The target is a HigA2-like helix-turn-helix domain-containing protein from a hydrothermal vent metagenome, or possibly one domain of it. Its site spans the N-terminal segment, neighbouring helices and a loop farther along the chain. The binder is an antibody Fv, numbered sequentially along each chain. All structures and binding effects described here are inferred by computation rather than measured.

Target sequence: MSESYNNVWDALEDDPSKRGNLKIRSELLVSISEEIKNTGETQSHIAEVLGIKQPRVSALVKGKISMFSVDYLLDVAYKLGLHVSMQINDEQAANG

Starting Fv: VH: EVQLQQPGPVLVKPGASVRMSCKASGYDLDFLATNWVKQSHGKSLEWIGIITPYGGLTKYNQKFKGKATLTVDTSSSTAYMELNSLTSEDSAVYYCTRQHPIFSVPFYKNYWGQGTSVTVSS VL: DVVLTQTPLSLPVNIGDQASISCKSTKSLLNSEGNTLLDWYLQKPGQSPQLLIYLVSNRASGVPDRFSGSGSGTDFTLKISRVEAEDLGVYYCFQLAYEFTFGSGTKLEIK

Predicted complex (target, then binder):
């Protein structure tokens, strides 16, 4: 019996560890993009807050997933005042 | 406002191939995957497959493996579908639509192209 | 593969009537994260499909509150509390829990 999809990456990516990483990056990008939109600030101002150039803020908002690591996105999330918590199951960790 | 632009109707001969585009305007859609959907006249919708700009990864409905080939050009925000070895059974309207990778995110589920009508002359 | 069966295939109604459309899946559409991955689309004559309901019961932006979705597991229902002329067309359910598939379609038409 095949398992159901939890996200698009389950359909597209055969490597389980890559699926997990892409899922996490996708979720972080959603939250970061929403937070940036909710501030109502210009991308130039967000760039100052994050200590990066404006084109990288644009890439975050557009969700250019290939440009960002989990480490980078976590740093961005905390600088924006987001709280990130993690749950790791023994079975997910053994499989991941 | 985001719009997906698809070419107008095409008439092709049996045995030929056709390549159709799905170009996004109004937003940069590098993150969103593209679904392709077939609708024969008077019939229901059939999912053909999906492609992501990330690495060009694809997944096909088993029925369309070997028939459809999906590609994407990230620099132009354009997804493409090529149908080969056309027969009269391939005559249909073909839609593209965007798919957010995270299923709980609703706002990109409402972007559909207007469809490309393909007629395979017998 | 998952098959989505819609009933009825054709639903003749009068303006102002309540309408109810069923979608049944051969497999549960509940995923391991607790989401039930079933959407509803409306295709009006001569138009591309448009999203009405996502994840069973959530109305898409701009969709009137006369549309409601319900169900769980394998059995789903779309209801229109008071049909208007602009609601005419073909309704499709769509699942994302497995290889994506559309339901057979239900045509809502005036008696």
């Amino acid at each position: 019996m095949s398992e159901s999809y939890n996200n698009v990456w389950d359909a597209l990516e055969d490597d389980p560890s890559k699926r997990g990483n892409l899922k996490i990056r996708s979720e972080l990008l959603v939250s970061i993009s929403e937070e940036i939109k909710n501030t109502g600030e210009t991308q130039s101002h967000i760039a100052e807050v994050l200590g990066i150039k404006q084109p990288r803020v644009s890439a975050l908002v557009k969700g250019k997933i290939s440009m960002f690591s989990v480490d980078y996105l976590l740093d961005v999330a905390y600088k924006l005042g987001l709280h990130v918590s993690m749950q790791i199951n023994d079975e997910q960790a053994a499989n991941g | 406002e985001v719009q997906l632009q698809q070419p107008g109707p095409v008439l092709v001969k049996p045995g030929a191939s056709v390549r159709m585009s799905c170009k996004a305007s109004g937003y940069d859609l590098d993150f969103l995957a593209t679904n392709w959907v077939k609708q024969s006249h008077g019939k229901s919708l059939e999912w053909i497959g999906i492609i992501t700009p990330y690495g060009g990864l694809t997944k096909y409905n088993q029925k369309f493996k070997g028939k459809a080939t999906l590609t994407v050009d990230t620099s132009s925000s354009t997804a493409y579908m090529e149908l080969n070895s056309l027969t009269s059974e391939d005559s249909a309207v073909y839609y593209c639509t965007r798919q957010h990778p995270i299923f709980s995110v609703p706002f990109y589920k409402n972007y559909w192209g207007q469809g490309t009508s393909v007629t395979v002359s017998s | 593969d998952v098959v989505l069966t819609q009933t009825p295939l054709s639903l003749p109604v009068n303006i102002g009537d309540q309408a109810s459309i069923s979608c049944k899946s051969t497999k549960s559409l509940l995923n391991s994260e607790g989401n039930t991955l079933l959407d509803w689309y409306l295709q009006k004559p001569g138009q591309s499909p448009q999203l009405l309901i996502y994840l069973v019961s959530n109305r898409a932006s701009g969709v009137p509150d006369r549309f409601s979705g319900s169900g769980s597991g394998t059995d789903f229902t779309l209801k229109i509390s008071r049909v208007e002329a602009e609601d005419l067309g073909v309704y499709y359910c769509f699942q994302l829990a497995y290889e994506f598939t559309f339901g057979s379609g239900t045509k809502l038409e005036i008696k």

Each mutant is built on, and compared with, the working design, meaning the best so far.

Against the target, light-chain Leu96→Gly makes for a much worse predicted binder. Leu96, in CDR-L3, only grazes target Tyr5, and the mutant has no reliable pose. So slight a contact does not explain the loss; leucine may support the loop's shape, which flexible glycine would loosen.

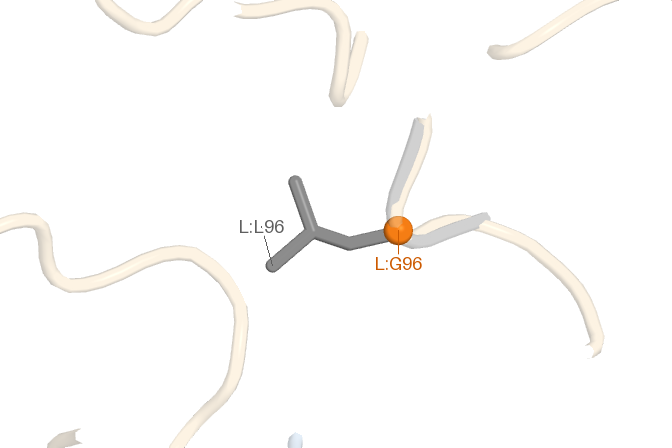
Light-chain Leu96→Gly is laid onto the earlier pose, with no target residue near enough to draw; close-ups show old side chains in gray, new ones in orange and target residues in blue. These views use one predicted model apiece and draw its polar contacts as dashes; the description keeps to bonds found in a majority of the models.

If heavy-chain Leu57→Gly is engineered into this binder, the target is expected to find it a far looser partner. Leu57, in CDR-H2, packs against target Leu12, which glycine hardly reaches. Other contacts shift, with heavy-chain Thr52 trading target Trp9 for Val8. Removing the side chain probably uncovers a hydrophobic patch, and leucine stays.

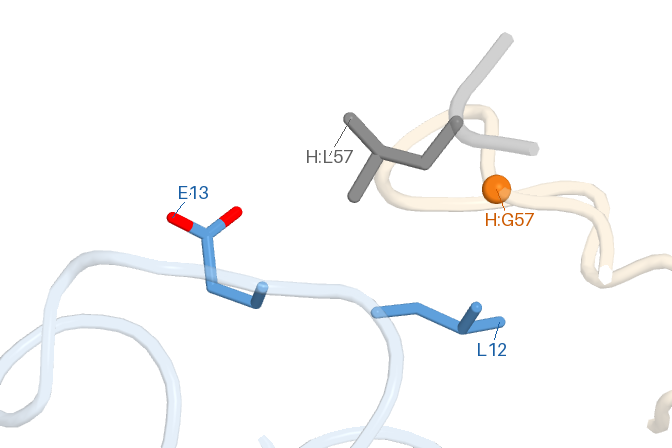
Heavy-chain Leu57→Gly is shown with target Leu12 and Glu13.

Following light-chain Glu33→Ile, the Fv is predicted to bind much more weakly. Glu33, in CDR-L1, lies against target Asn6 and forms a salt bridge with Lys23, although it also sits near the like-charged Glu27. Isoleucine cannot pair with lysine, which may be why no dependable pose emerges.

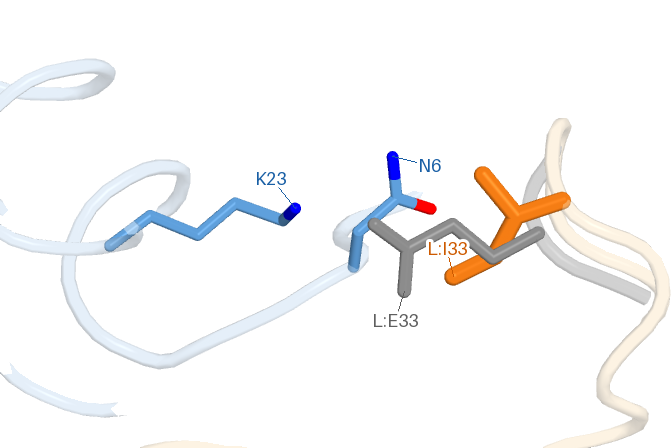
Light-chain Glu33→Ile is shown with target Asn6 and Lys23.

Swapping in light-chain Tyr98→Ile leaves a far weaker computed binder. The CDR-L3 tyrosine rests on target Glu3 and Ser4, while the mutant cannot be placed with confidence. A broad ring with a hydroxyl plausibly suits this polar stretch better than a branched aliphatic group.

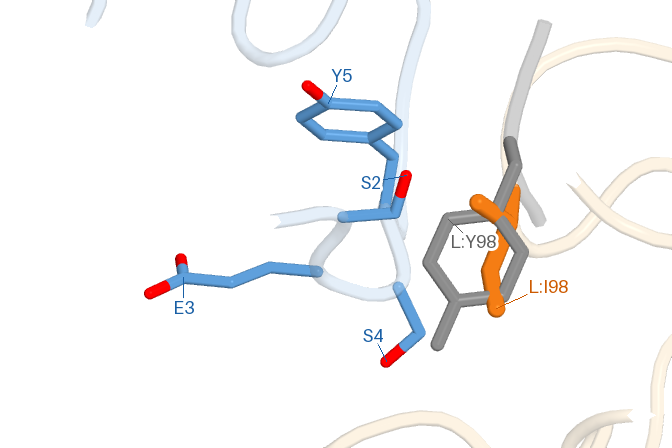
Light-chain Tyr98→Ile is shown with target Ser2, Glu3, Ser4 and Tyr5.

Together, heavy-chain Thr52→Met, heavy-chain Lys59→Val and light-chain Glu33→Asp make for a much worse modelled binder. In CDR-H2, Thr52 packs against target Trp9 and Leu12, and Lys59 skims Tyr5, Ala11 and Leu12. Methionine might crowd the first site and aspartate might fall short of target Lys23, but the mutant's pose is uncertain and the mutations cannot be separated here.

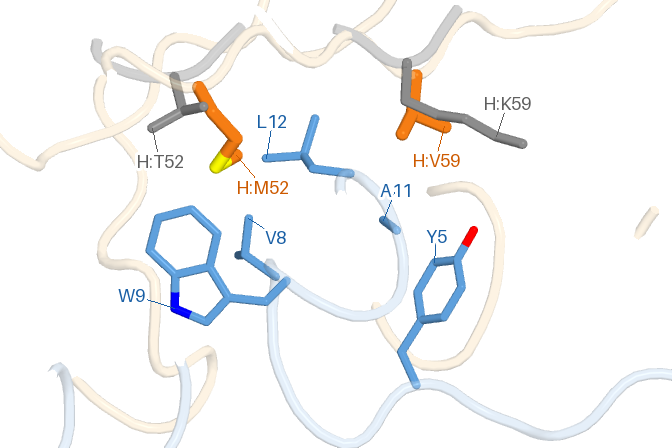
Heavy-chain Thr52→Met and Lys59→Val are laid onto the earlier pose beside target Tyr5, Val8, Trp9, Ala11 and Leu12.

If heavy-chain Phe103→Tyr, light-chain Ser32→Ile and light-chain Phe100→Arg are introduced, the target is predicted to find the Fv a far looser partner. Phe103, in CDR-H3, covers target Tyr5 through Val8, Ser32 hydrogen-bonds to Asn6, and Phe100 lies against Tyr5. The mutant has no trustworthy pose. The added hydroxyl, the lost serine hydroxyl and the new charge could each disturb this segment.

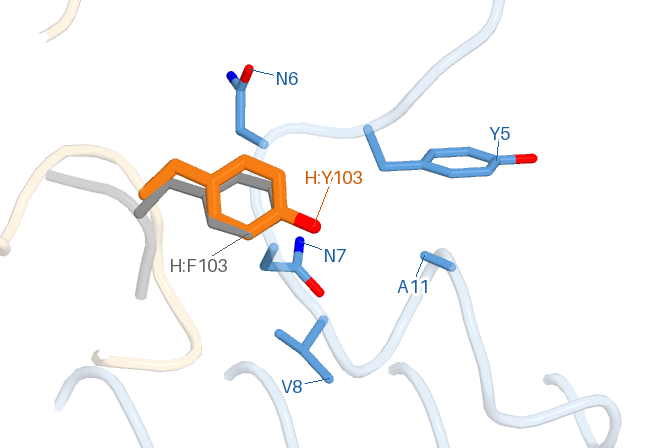
Heavy-chain Phe103→Tyr is shown with target Tyr5, Asn6, Asn7, Val8 and Ala11.

Following light-chain Glu33→Asp alone, predicted binding is much weaker. Aspartate keeps the charge but is one methylene shorter, and no reliable pose results. Taken with the isoleucine mutant, this suggests that reaching target Lys23 while packing against Asn6 takes both charge and length. This mutation could by itself account for the earlier triple mutant that contains it.

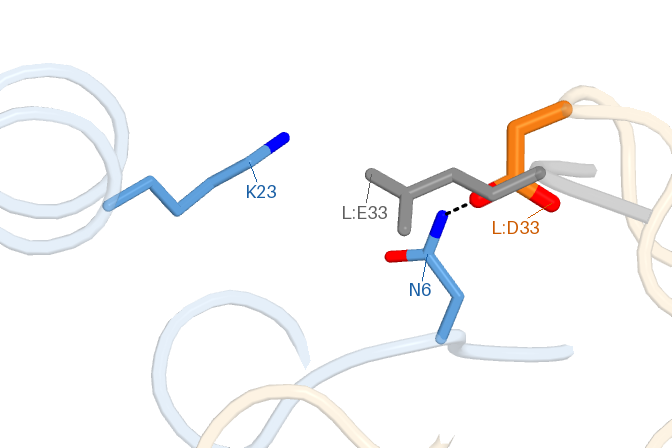
Light-chain Glu33→Asp is shown with target Asn6 and Lys23.

Swapping in heavy-chain Leu29→Ser is expected to leave a stronger binder. Leu29, in CDR-H1, makes no lasting contact with the target, whereas serine hydrogen-bonds to the backbone of target Lys62. A small polar residue apparently gives this loop an extra anchor. The mutant becomes the working design.

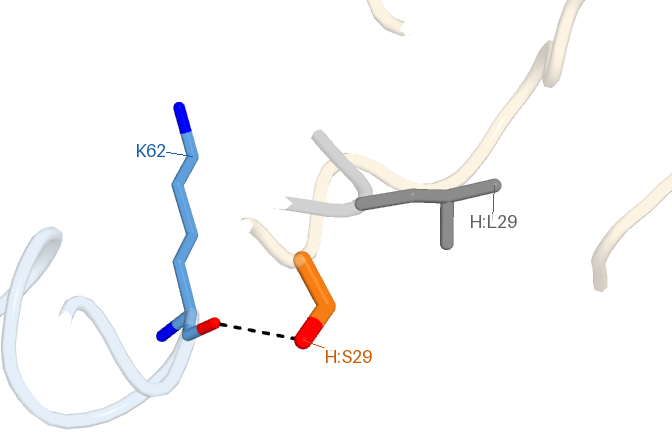
Heavy-chain Leu29→Ser is shown with target Lys62.

Against the target, light-chain Phe100→Gly makes for a far worse predicted binder. The CDR-L3 phenylalanine packs against target Tyr5, and with glycine the pose is unresolved. Deleting the ring probably removes part of the aromatic seat for that tyrosine, so phenylalanine is retained.

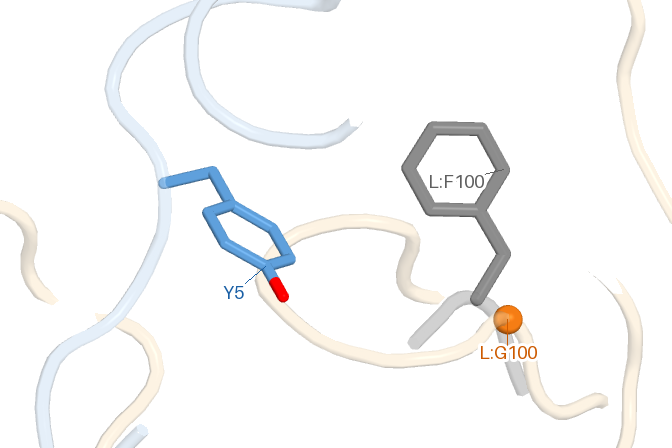
Light-chain Phe100→Gly is shown with target Tyr5.

If heavy-chain Pro101→Val, Ile102→Leu and Phe107→Leu are engineered into CDR-H3, the target is expected to find the Fv a tighter partner. Val101 keeps proline's backbone hydrogen bond to target Val8 and its packing against Trp9, and now packs against Val8 too. Leu102 adds target Val30 to Ser26 and Glu27, while Leu107 gives up a faint contact with Glu34.

Nearby, heavy-chain Phe31 gains target Leu29, Val30 and Ser33 but loses Ile65, and heavy-chain Gln99 and Val105 ease away from target Val8 and Val30, respectively. Better hydrophobic fit may explain the gain, though this mutant cannot apportion it. All three mutations enter the working design.

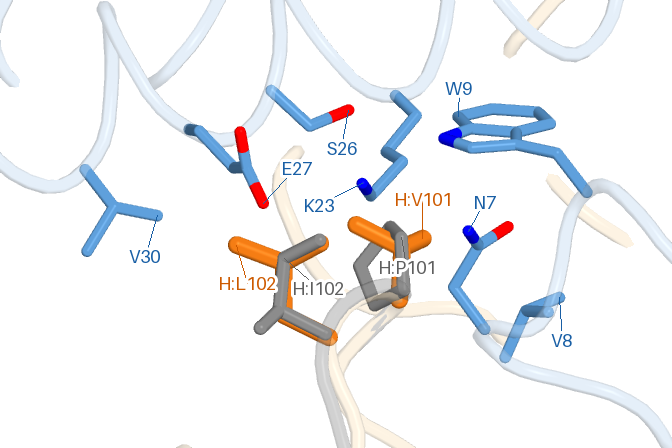
Heavy-chain Ile102→Leu and Pro101→Val are shown with target Asn7, Val8, Trp9, Lys23, Ser26, Glu27 and Val30.

Following heavy-chain Gln99→Met, the Fv is computed to bind about as strongly as before. Methionine packs against target Val8, which this CDR-H3 glutamine only brushes, but heavy-chain Leu102 loses target Val30. The two effects may offset each other, and the working design keeps glutamine.

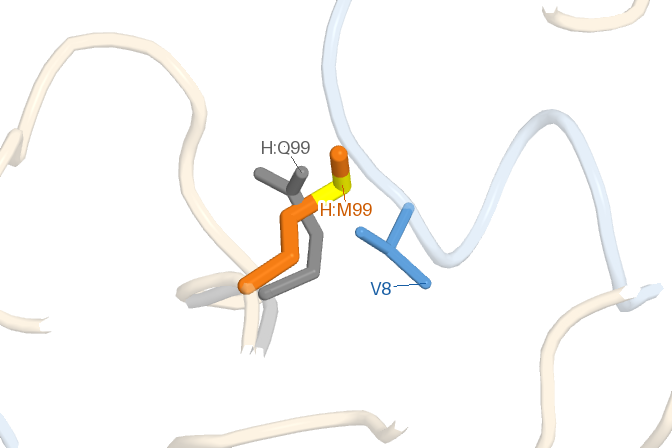
Heavy-chain Gln99→Met is shown with target Val8.

Swapping in heavy-chain Phe31→His, Gln99→Trp and Phe103→Leu leaves a much weaker predicted binder. His31 keeps target Leu29 and Gly63 and adds Ser26, but loses Val30, Ser33 and Lys62. Trp99 finds no stable contact despite its size, and Leu103 holds target Asn7 and Val8 while releasing Tyr5 and Asn6. Thinner coverage of the N-terminal segment is a plausible cause, but no mutation is isolated.

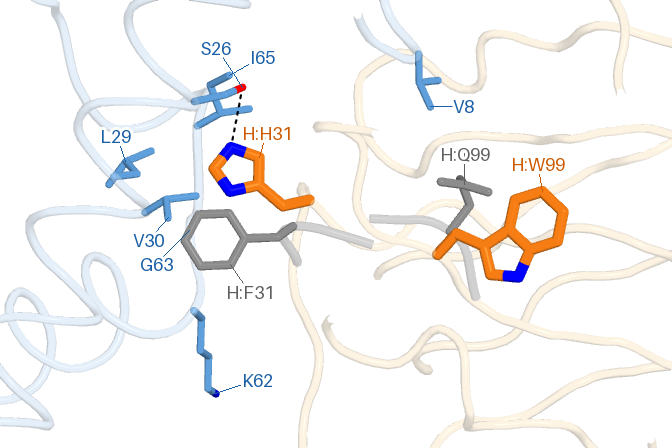
Heavy-chain Phe31→His and Gln99→Trp are shown with target Val8, Ser26, Leu29, Val30, Lys62, Gly63 and Ile65.

Against the target, heavy-chain Phe31→Leu makes for a better modelled binder. This CDR-H1 residue keeps target Leu29 and Gly63 and exchanges Val30, Ser33 and Lys62 for Ser26 and Ile65; heavy-chain Leu102 also loses Val30. Histidine makes similar contacts but misses Ile65, so a compact nonpolar side chain may fit best between the target's helix and loop. Leu31 joins the working design.

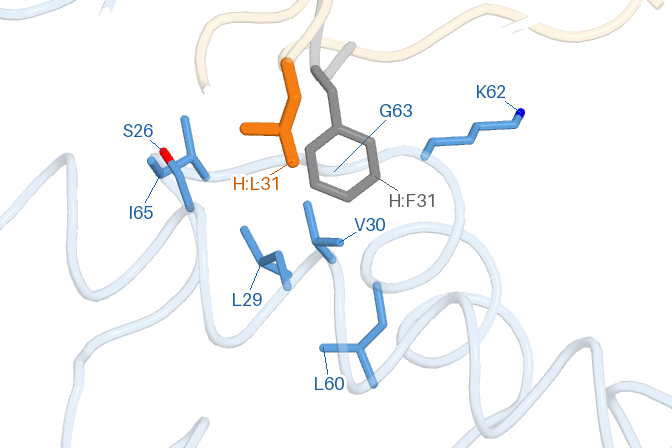
Heavy-chain Phe31→Leu is shown with target Ser26, Leu29, Val30, Leu60, Lys62, Gly63 and Ile65.

If the reversion heavy-chain Val101→Pro is introduced, the target is predicted to find the Fv a looser partner. Both residues hydrogen-bond through the backbone to target Val8 and pack against Val8 and Trp9, so direct contacts do not explain the difference. Heavy-chain Leu31 loses target Gly63, while heavy-chain Tyr27 and Ile50 gain Lys62 and Leu12, respectively. Proline's rigidity may alter how the loops settle, and valine stays.

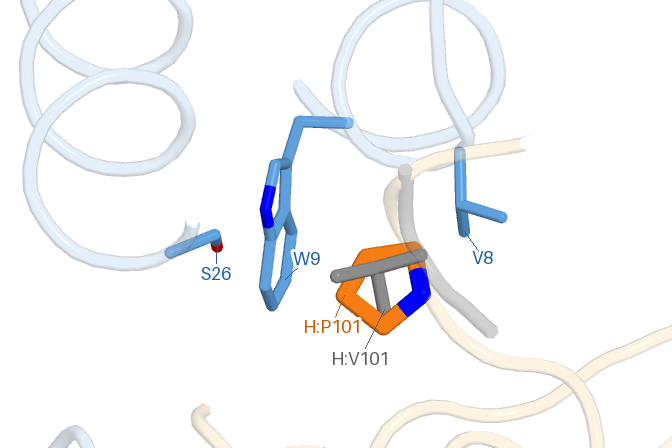
Heavy-chain Val101→Pro is shown with target Val8, Trp9 and Ser26.

Following heavy-chain Ser29→Gly, light-chain Leu37→Glu and light-chain Tyr98→Glu, expected binding is far weaker. Ser29 bonds to the backbone of target Lys62, Leu37 in CDR-L1 grazes Tyr5, and Tyr98 rests on Ser4. The mutant yields no credible pose. Losing the serine hydroxyl or placing acids near target Tyr5 and Glu3 could each contribute.

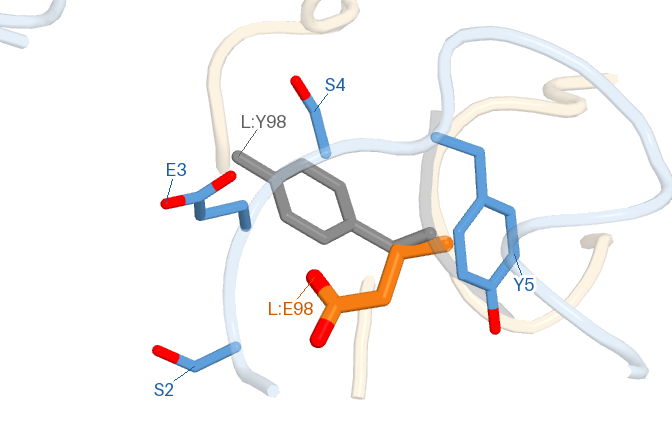
Light-chain Tyr98→Glu is laid onto the earlier pose beside target Ser2, Glu3, Ser4 and Tyr5.

The best design overall carries heavy-chain Leu29→Ser, Phe31→Leu, Pro101→Val, Ile102→Leu and Phe107→Leu, with the light chain unchanged. It has a confidently modelled interface and is predicted to bind far better than the starting Fv.

Final Fv: VH: EVQLQQPGPVLVKPGASVRMSCKASGYDSDLLATNWVKQSHGKSLEWIGIITPYGGLTKYNQKFKGKATLTVDTSSSTAYMELNSLTSEDSAVYYCTRQHVLFSVPLYKNYWGQGTSVTVSS VL: DVVLTQTPLSLPVNIGDQASISCKSTKSLLNSEGNTLLDWYLQKPGQSPQLLIYLVSNRASGVPDRFSGSGSGTDFTLKISRVEAEDLGVYYCFQLAYEFTFGSGTKLEIK

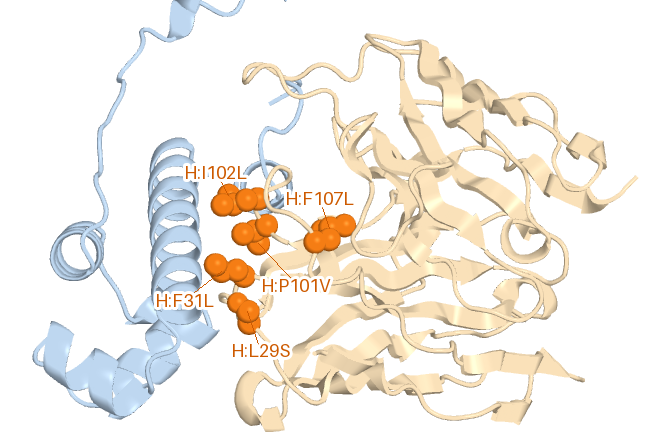
The whole final complex shows the target in pale blue, the binder in pale orange and side chains that differ from the start as orange spheres.

For the target's N-terminal segment, the predictions favor keeping aromatic rings at light-chain Tyr98 and Phe100 and heavy-chain Phe103, along with hydrogen bonds from light-chain Asn31, Ser32 and Ala97 to target Tyr5 and Asn6. Of these, only Tyr98 and Phe100 are tested singly. Target Lys23 is best served by the long acidic side chain of light-chain Glu33.

Around target Val8, Trp9 and Leu12, the predictions favor nonpolar packing from heavy-chain Leu57 and Val101, supported in the model by Ile50, Thr52 and Tyr54. Along the target's helix and loop, heavy-chain Leu102 meets Ser26 and Glu27, and the preferred residues are a compact hydrophobic leucine at heavy-chain position 31 and a small hydrogen-bonding serine at 29, beside the salt bridge from heavy-chain Asp30 to target Lys64. The changes to avoid are glycine at heavy-chain 57 or light-chain 96 or 100, isoleucine at light-chain 98, a shorter acid or a nonpolar residue at light-chain 33, and proline at heavy-chain 101.